A methionine sits midway along a helix of our target, flanked by glutamate and lysine side chains and looking toward a patch of hydrophobic strand residues. The protein is 2,3,4,5-tetrahydropyridine-2,6-dicarboxylate N-acetyltransferase, and we approach it with a small helical binder. Every structure and binding effect we discuss comes from computation, and none has been measured.

Here is the target: MALIKSVRGFDPRWGSECFFADNATIVGDVEMGNECTIWFNTVLRGDVNAIRIGNKVNIQDGSVLHTLYQKSQVHIGNNVSVGHNVTIHGATIHDNVLIGMGATVLDHVVIHNNTIIAANALVLTGTEVEPNSIYAGIPAKKVKDIDPEQTQEMIEKIANNYTMYAGWYKEEQ

And here is the starting binder: MTEREILIRHAVDFLIYGFTIDDFALVFGVPRSAELLDDIEAALRRFLAESGDDEDRERAERKIRRLRQ

Here is the predicted structure of the unmutated complex.
Amino acid sequence: MALIKSVRGFDPRWGSECFFADNATIVGDVEMGNECTIWFNTVLRGDVNAIRIGNKVNIQDGSVLHTLYQKSQVHIGNNVSVGHNVTIHGATIHDNVLIGMGATVLDHVVIHNNTIIAANALVLTGTEVEPNSIYAGIPAKKVKDIDPEQTQEMIEKIANNYTMYAGWYKEEQ
Amino acid sequence: MTEREILIRHAVDFLIYGFTIDDFALVFGVPRSAELLDDIEAALRRFLAESGDDEDRERAERKIRRLRQ
């Protein structure tokens, strides 16, 4: 069973049809919508500021969401896939985004709609990531424009796959 | 399903929705090797054989033809 912990009077809250892996950690001021999947060894730590997550978000194995006390929050929109071992610290991520495994997203970053962050990219504090783009590298820079409709469709397919995978674990109860 | 099979599923999704192999390799941090291309071709051929959506079949056929071009 996932570690769900209240801190400073805040209880984690979530919508319908969510899945939490047995060793996921969700603490404090965390709110998420429907059909979210929070995978193994993840940490959503809303102890020092808020974490807000929309619908159909998957946070894959080993990823960590945290914030700066009184200075940043995490906001994630809808249809977002966060790859393995990603760090998101105090950033805003809009709808239809794919964060490649191993990426680091730092405070006050804004990632706009229909955008892909490549594996192991470092998105430095304060970077504004343009919509409809692929960003890559250390530090991350725009490498390509991409079509918003095809991007949305592809990211929706990936998110739906994680809902299906979560179904396997729900059946094993 | 293995980690390799999940990776290849992502590659098929990228290609079906109009991204290139180079896009996939960059986004997922993997080398564009002959083994990768062989696995992707096999997966695209399974997708083609199993798909009931004409648009998806046409995308897969085009991608198979161009996979090593």

Our methionine is Met154. The binder's first helix lies against it, with Asp13, Phe14 and Tyr17. A loop then presents Phe19, and the second helix brings Asp23, Leu26 and Val27 to the target's strands and loops. The binder has 69 residues, so any higher number belongs to the target. Each mutant is built on the best design so far, which we call the template.

## Mutant 1: positions 19 and 26

F19M+L26A is predicted to be harmful. In the template, the binder's Phe19 nestles among the target's Ile116, Ile146, Gln150, Thr151 and Met154, while Leu26 covers Ala118 and Ala136. The mutant finds no reliable placement on the target. Trading a ring for a flexible chain and trimming a leucine plausibly leaves both patches underfilled, so we keep the starting design.

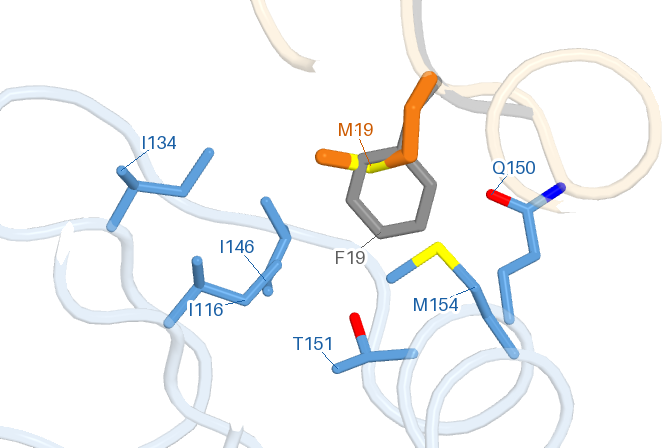
F19M, with the old side chain in gray, the new one in orange, and target residues including Ile116, Ile146 and Met154 in blue. These views use one predicted model apiece and draw its polar contacts as dashes; only those that persist from model to model count as bonds in the text.

## Mutant 2: positions 13 and 17

With D13N+Y17H, the modelled interface improves. Asp13 lies against the target's Lys157 and hydrogen-bonds to Asn161. Asn13 keeps the lysine contact but bonds to the backbone of Met154, also resting against that residue. Unlike aspartate, asparagine can donate a hydrogen bond to a backbone carbonyl, which may explain the switch.

His17 retains Glu153 and Met154, giving up the tyrosine's Lys157 contact and backbone hydrogen bond with Gln150. Phe19 also loses touch with Gln150. We cannot divide the credit, and the pair becomes our template.

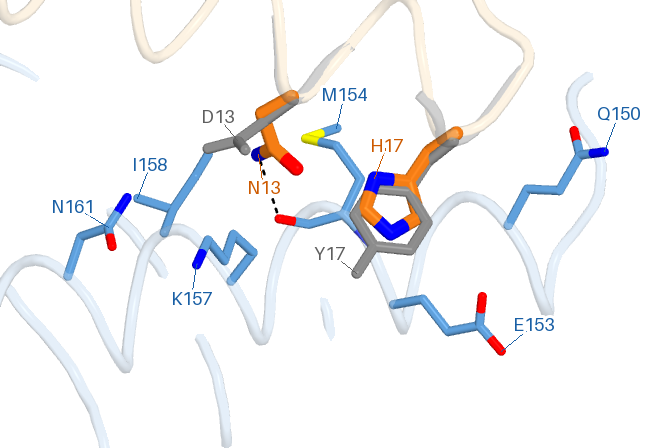
Y17H and D13N beside the target's Gln150, Glu153, Met154, Lys157 and Asn161.

## Mutant 3: positions 17 and 27

H17F+V27L is much less likely to bind, by the model, and is set aside. No trustworthy complex emerges. Phenylalanine removes the ring nitrogens of His17 beside the target's Glu153. Val27 touches Ile116 and makes a backbone-to-backbone hydrogen bond with Ala119, so a longer leucine might push those backbones apart.

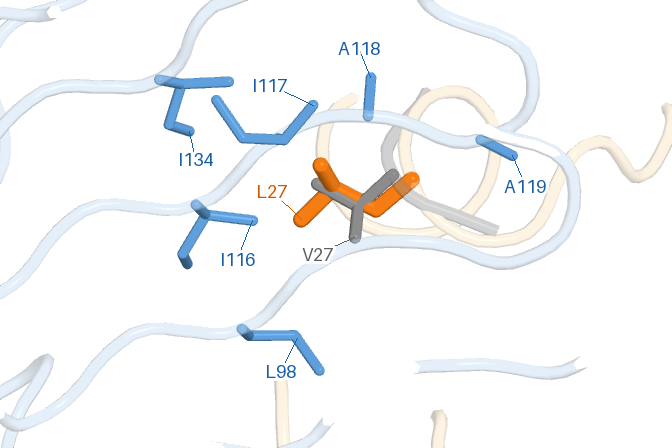
V27L near the target's Leu98, Ile116 and Ala119.

## Mutant 4: positions 23, 26 and 28

The modelled interface deteriorates sharply with D23E+L26I+F28L, leaving no dependable arrangement to inspect. These look like conservative substitutions. Yet glutamate lengthens the side chain that forms a salt bridge with the target's Lys144, isoleucine moves the branch point over Ala118 and Ala136, and leucine replaces a ring that grazes Ala119. Shape may matter as much as chemical class here. The template stands.

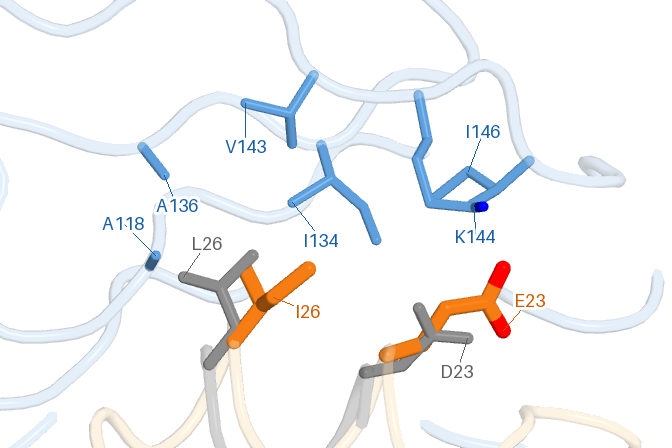
L26I and D23E with the target's Ala118, Ala136 and Lys144.

## Mutant 5: positions 9, 13 and 27

R9N+N13E+V27Q is predicted to be very harmful, and the model cannot settle on a complex. Arg9 only brushes the target's Asn161 and Tyr165, so the other positions seem likelier culprits. Glu13 cannot donate the asparagine's hydrogen bond to Met154, and Gln27 brings a polar amide to hydrophobic Ile116. We keep none of them.

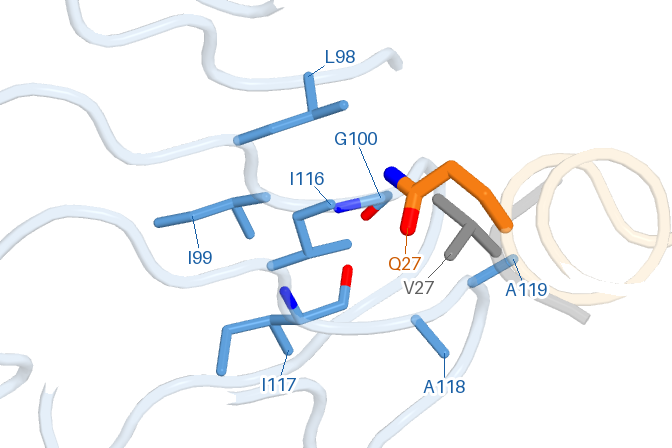
V27Q among the target's Leu98, Ile116, Ala118 and Ala119.

## Mutant 6: positions 9, 17 and 26

For R9F+H17G+L26E, binding is far less likely, by the model, and the template stays. Phe9 replaces a peripheral charge with a ring. Glycine removes the side chain that meets the target's Glu153 and Met154, and may loosen the binder's helix. Glu26 offers a charge to two alanines that cannot compensate it. With the docking uncertain, these explanations remain inferences.

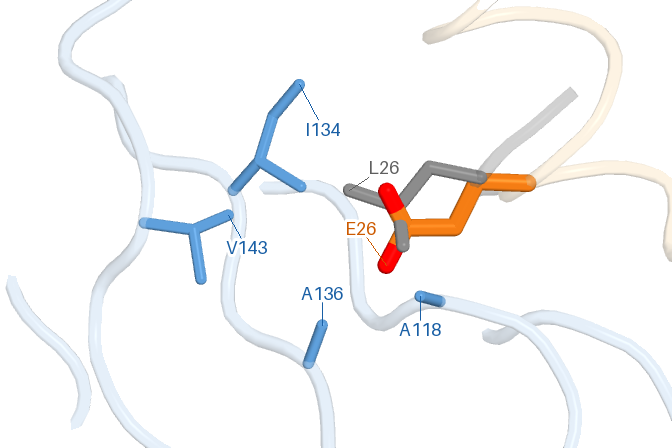
L26E facing the target's Ala118, Ile134, Ala136 and Val143.

## Mutant 7: positions 14, 17 and 27

F14E+H17L+V27I makes the modelled interface deteriorate badly, with no credible bound position. The binder's Phe14 rests on the target's Leu98 and Met154, an unwelcoming place for a carboxylate. Leu17 loses the polar ring near Glu153, and Ile27 adds bulk beside Ile116. The charge is the obvious suspect, though this mutant cannot clear the other two. All three are dropped.

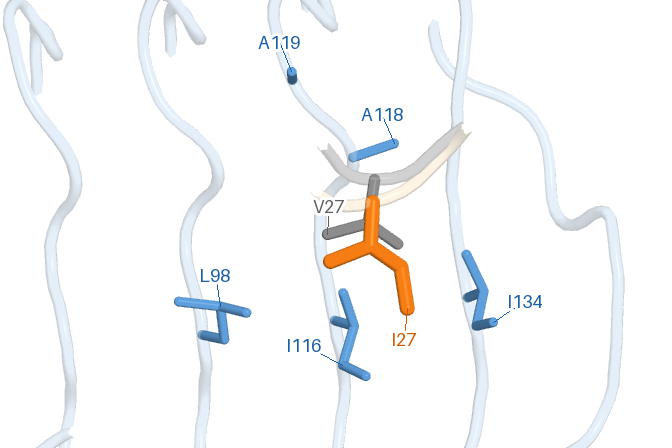
V27I next to the target's Ile116, Ala119 and Ile134.

## Mutant 8: positions 17, 19 and 26

H17F+F19W+L26M is predicted to do great harm, so we leave it behind. The model gives no convincing complex. Tryptophan may be too large for the space Phe19 fills between the target's Ile116, Ile146, Thr151 and Met154. Meanwhile, position 17 loses its polarity and position 26 its branched shape over the alanines. Hydrophobic character alone does not seem to be enough.

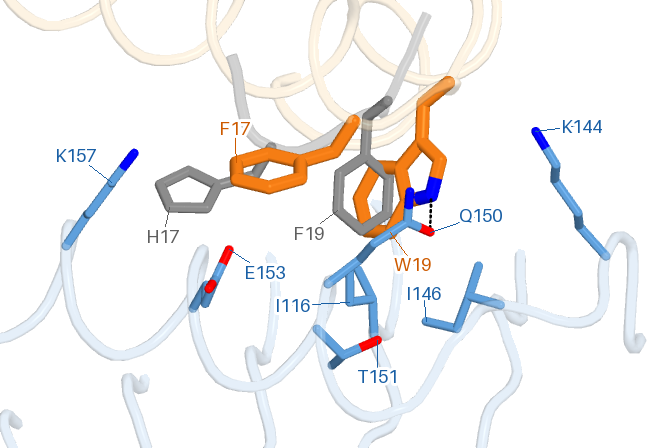
F19W and H17F with the target's Ile116, Ile146, Thr151 and Glu153.

## Mutant 9: positions 6 and 14

I6M+F14M is predicted to be helpful. Ile6 only skims the target's Tyr165, whereas the longer Met6 settles against it. Met14 keeps the phenylalanine's contact with Met154 and lets go of Leu98. Flexible, nonpolar methionine may adapt well to these surfaces, though either substitution could carry the gain. Both enter the template.

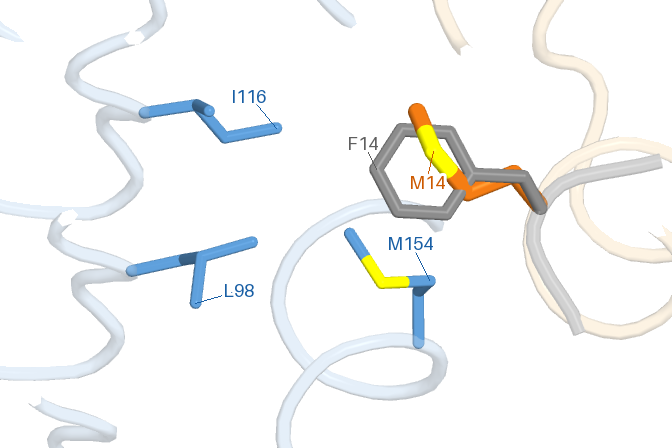
F14M beside the target's Leu98, Ile116 and Met154.

## Mutant 10: positions 13 and 17

N13D+H17Y is less likely to bind, by the model. The original residues recover their original contacts: Asp13 bonds to the target's Asn161 in place of the Met154 backbone, and Tyr17 regains Gln150 and Lys157. The binder's Met1 also picks up Trp168. A wider spread of contacts need not make a better design, and we retain Asn13 and His17.

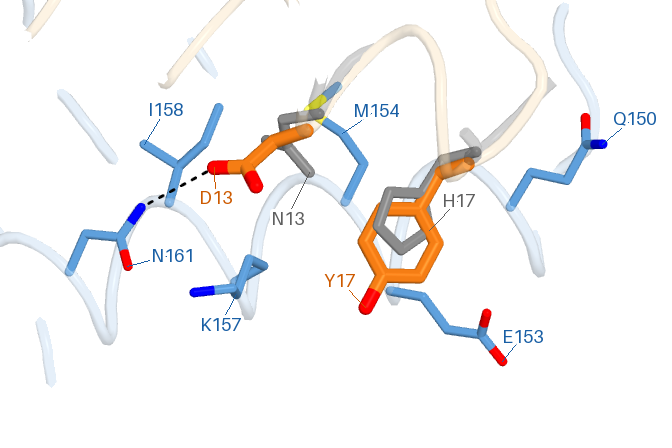
H17Y and N13D along the target helix, from Gln150 to Asn161.

## Mutant 11: positions 13, 17 and 51

N13D+H17Y+S51T is predicted to be harmful as well. Positions 13 and 17 rearrange as before, and Met1 again reaches the target's Trp168, while Asp23 sits less closely against Lys144. Neither serine nor threonine at loop position 51 holds a lasting contact with the target. The extra substitution does not rescue the pair, and the template is unchanged.

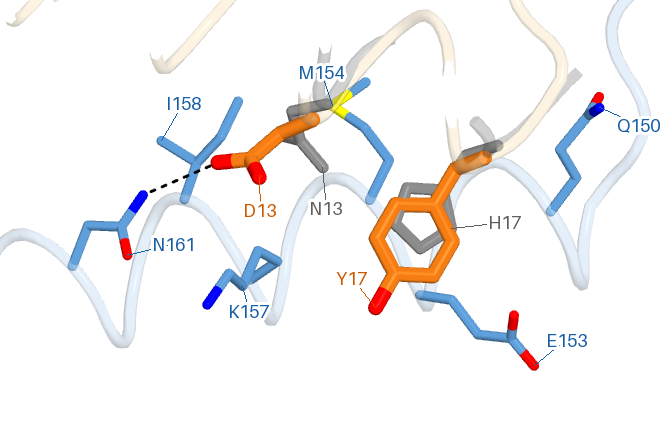
H17Y and N13D near the target's Glu153, Met154, Lys157 and Asn161.

## Mutant 12: positions 9, 18 and 56

The modelled interface improves with R9E+G18N+D56K. The new side chains make only glancing contacts: Glu9 with the target's Asn161 and Tyr165, Asn18 with Gln150 (as the glycine does), and Lys56 with Glu153. Elsewhere, His17 now leans on Gln150 and the binder's Arg59 hydrogen-bonds to it. Replacing an acid with a base near Glu153 could be favorable, though nothing isolates that effect. We carry all three forward.

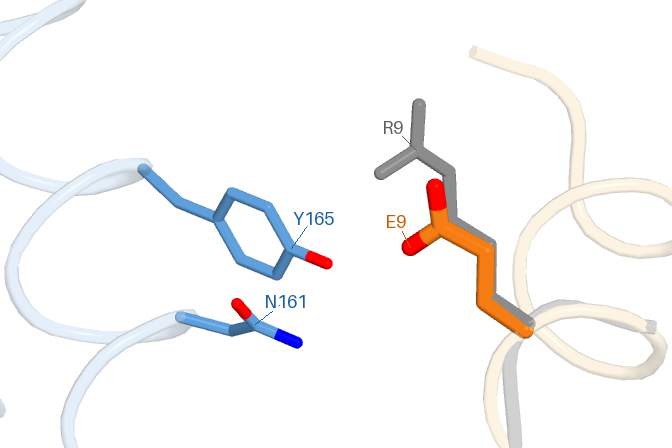
R9E near the target's Asn161 and Tyr165.

## Mutant 13: positions 25, 34 and 59

A25L+A34P+R59T is more likely to bind, by the model, and becomes the template. None of the new side chains stays in contact with the target, and Thr59 forfeits the arginine's hydrogen bond to Gln150. However, Lys56 now bonds to Gln150 and forms a salt bridge with Glu153. Removing the arginine may make room for the lysine. The contacts do not explain what Leu25 or Pro34 contributes.

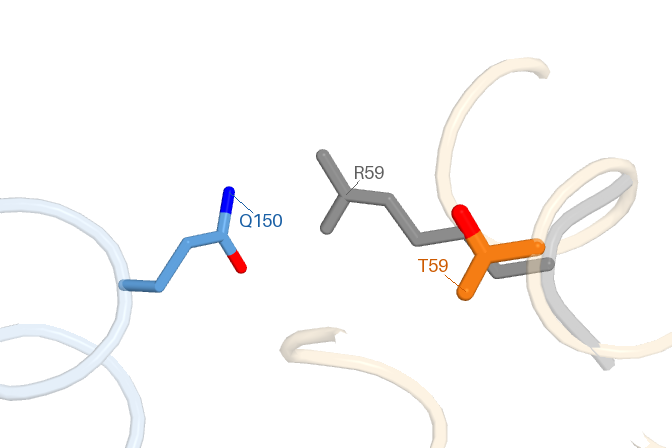
R59T and the target's Gln150.

## Mutant 14: positions 14 and 26

M14Q+L26F is predicted to be severely harmful, and we discard it. The binder loses any well-defined seat. Glutamine is about as long as methionine but presents a polar tip to the target's Met154, while phenylalanine may crowd Ala118 and Ala136 where leucine fits. Either could account for the result.

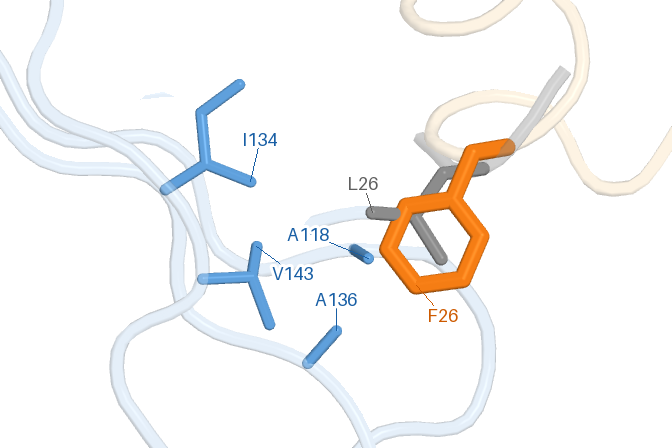
L26F against the target's Ala118, Ile134, Ala136 and Val143.

## Mutant 15: positions 9 and 17

Under E9K+H17Y, the modelled interface deteriorates. In the current template, Glu9 hydrogen-bonds to the target's Asn161, whereas Lys9 merely brushes Asn161, Met164 and Tyr165. Tyr17 keeps Glu153 and Met154 but loses Gln150, and Lys56 loses both its hydrogen bond and its salt bridge. Perhaps the larger ring gets in the lysine's way. Glu9 and His17 stay.

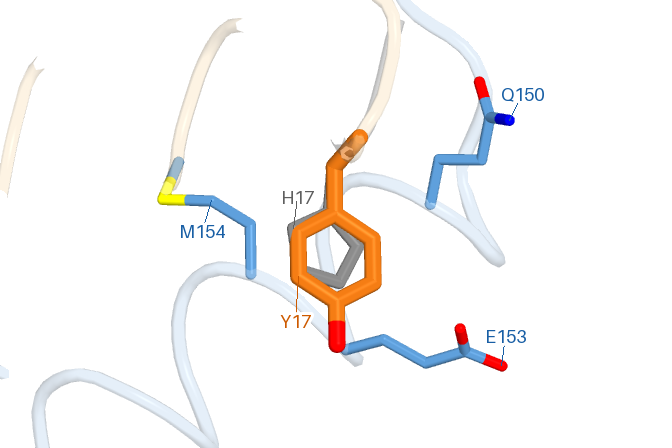
H17Y beside the target's Gln150, Glu153 and Met154.

## Mutant 16: positions 14, 17 and 21

M14F+H17Y+I21A is far less likely to bind, by the model. Phe14 still meets the target's Met154, Tyr17 adds Lys157 to the histidine's contacts, and Asn18 gains a backbone hydrogen bond with Gln150. But Lys56 again loses its bonds to Gln150 and Glu153, strengthening our suspicion of the tyrosine. Position 21 has no lasting target contact either way, so any cost of alanine there may lie within the binder's fold. We keep the template.

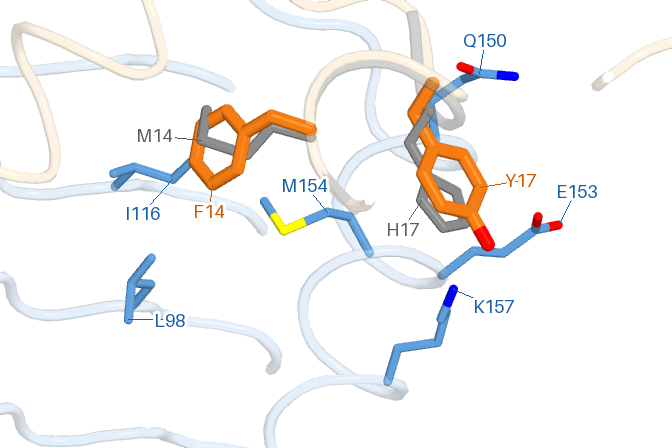
H17Y and M14F with the target's Leu98, Gln150, Glu153, Met154 and Lys157.

## Mutant 17: positions 13 and 28

N13S+F28L is predicted to be strongly harmful and is not kept. Ser13 only grazes the target's Met154 and Lys157, and the backbone hydrogen bond is gone, presumably because serine is too short. Position 28 stays marginal, exchanging light contact with Leu98 and Ala119 for Met101 and Ala119. Position 13 shows the clearer loss, but the smaller leucine might also weaken the binder's own packing.

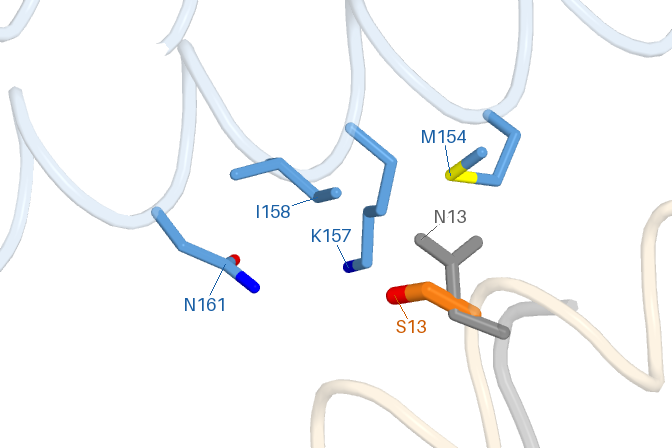
N13S near the target's Met154, Lys157, Ile158 and Asn161.

## What this target asks of a binder

The best design is mutant 13, which the model finds far more likely to bind than the start, with a confidently predicted interface. It carries I6M+R9E+D13N+F14M+Y17H+G18N+A25L+A34P+D56K+R59T.

Its sequence is: MTEREMLIEHAVNMLIHNFTIDDFLLVFGVPRSPELLDDIEAALRRFLAESGDDEKRETAERKIRRLRQ

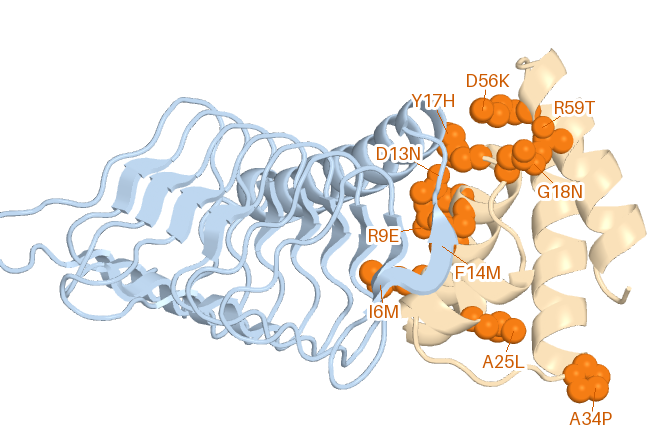
The final complex, with the target in pale blue, the binder in pale orange, and side chains that differ from the start as orange spheres.

Every mutant combines substitutions, so our preferences at single positions are inferences. Around the target's Met154, the predictions favor asparagine at binder position 13 to bond with the backbone, nonpolar methionine at 14, and a compact, polar histidine at 17. Along the same target helix, they favor Glu9 bonding to Asn161, His10 resting on Ile158, and Lys56 engaging Gln150 and Glu153.

Toward the strands, they favor keeping the original side chains. Phe19 fills the space by Ile116 and Ile146, Asp23 pairs with Lys144, and Leu26 covers Ala118 and Ala136. Val27 sits against Ile116 and Ile134 while its backbone bonds to Ala119.

The predictions argue against polar or charged side chains at 14, 26 and 27, against shortening Asn13, and against restoring tyrosine at 17. They also counsel caution with hydrophobic swaps at 19, 26, 27 and 28, since every mutant that alters one of those positions is predicted to be less likely to bind than its template.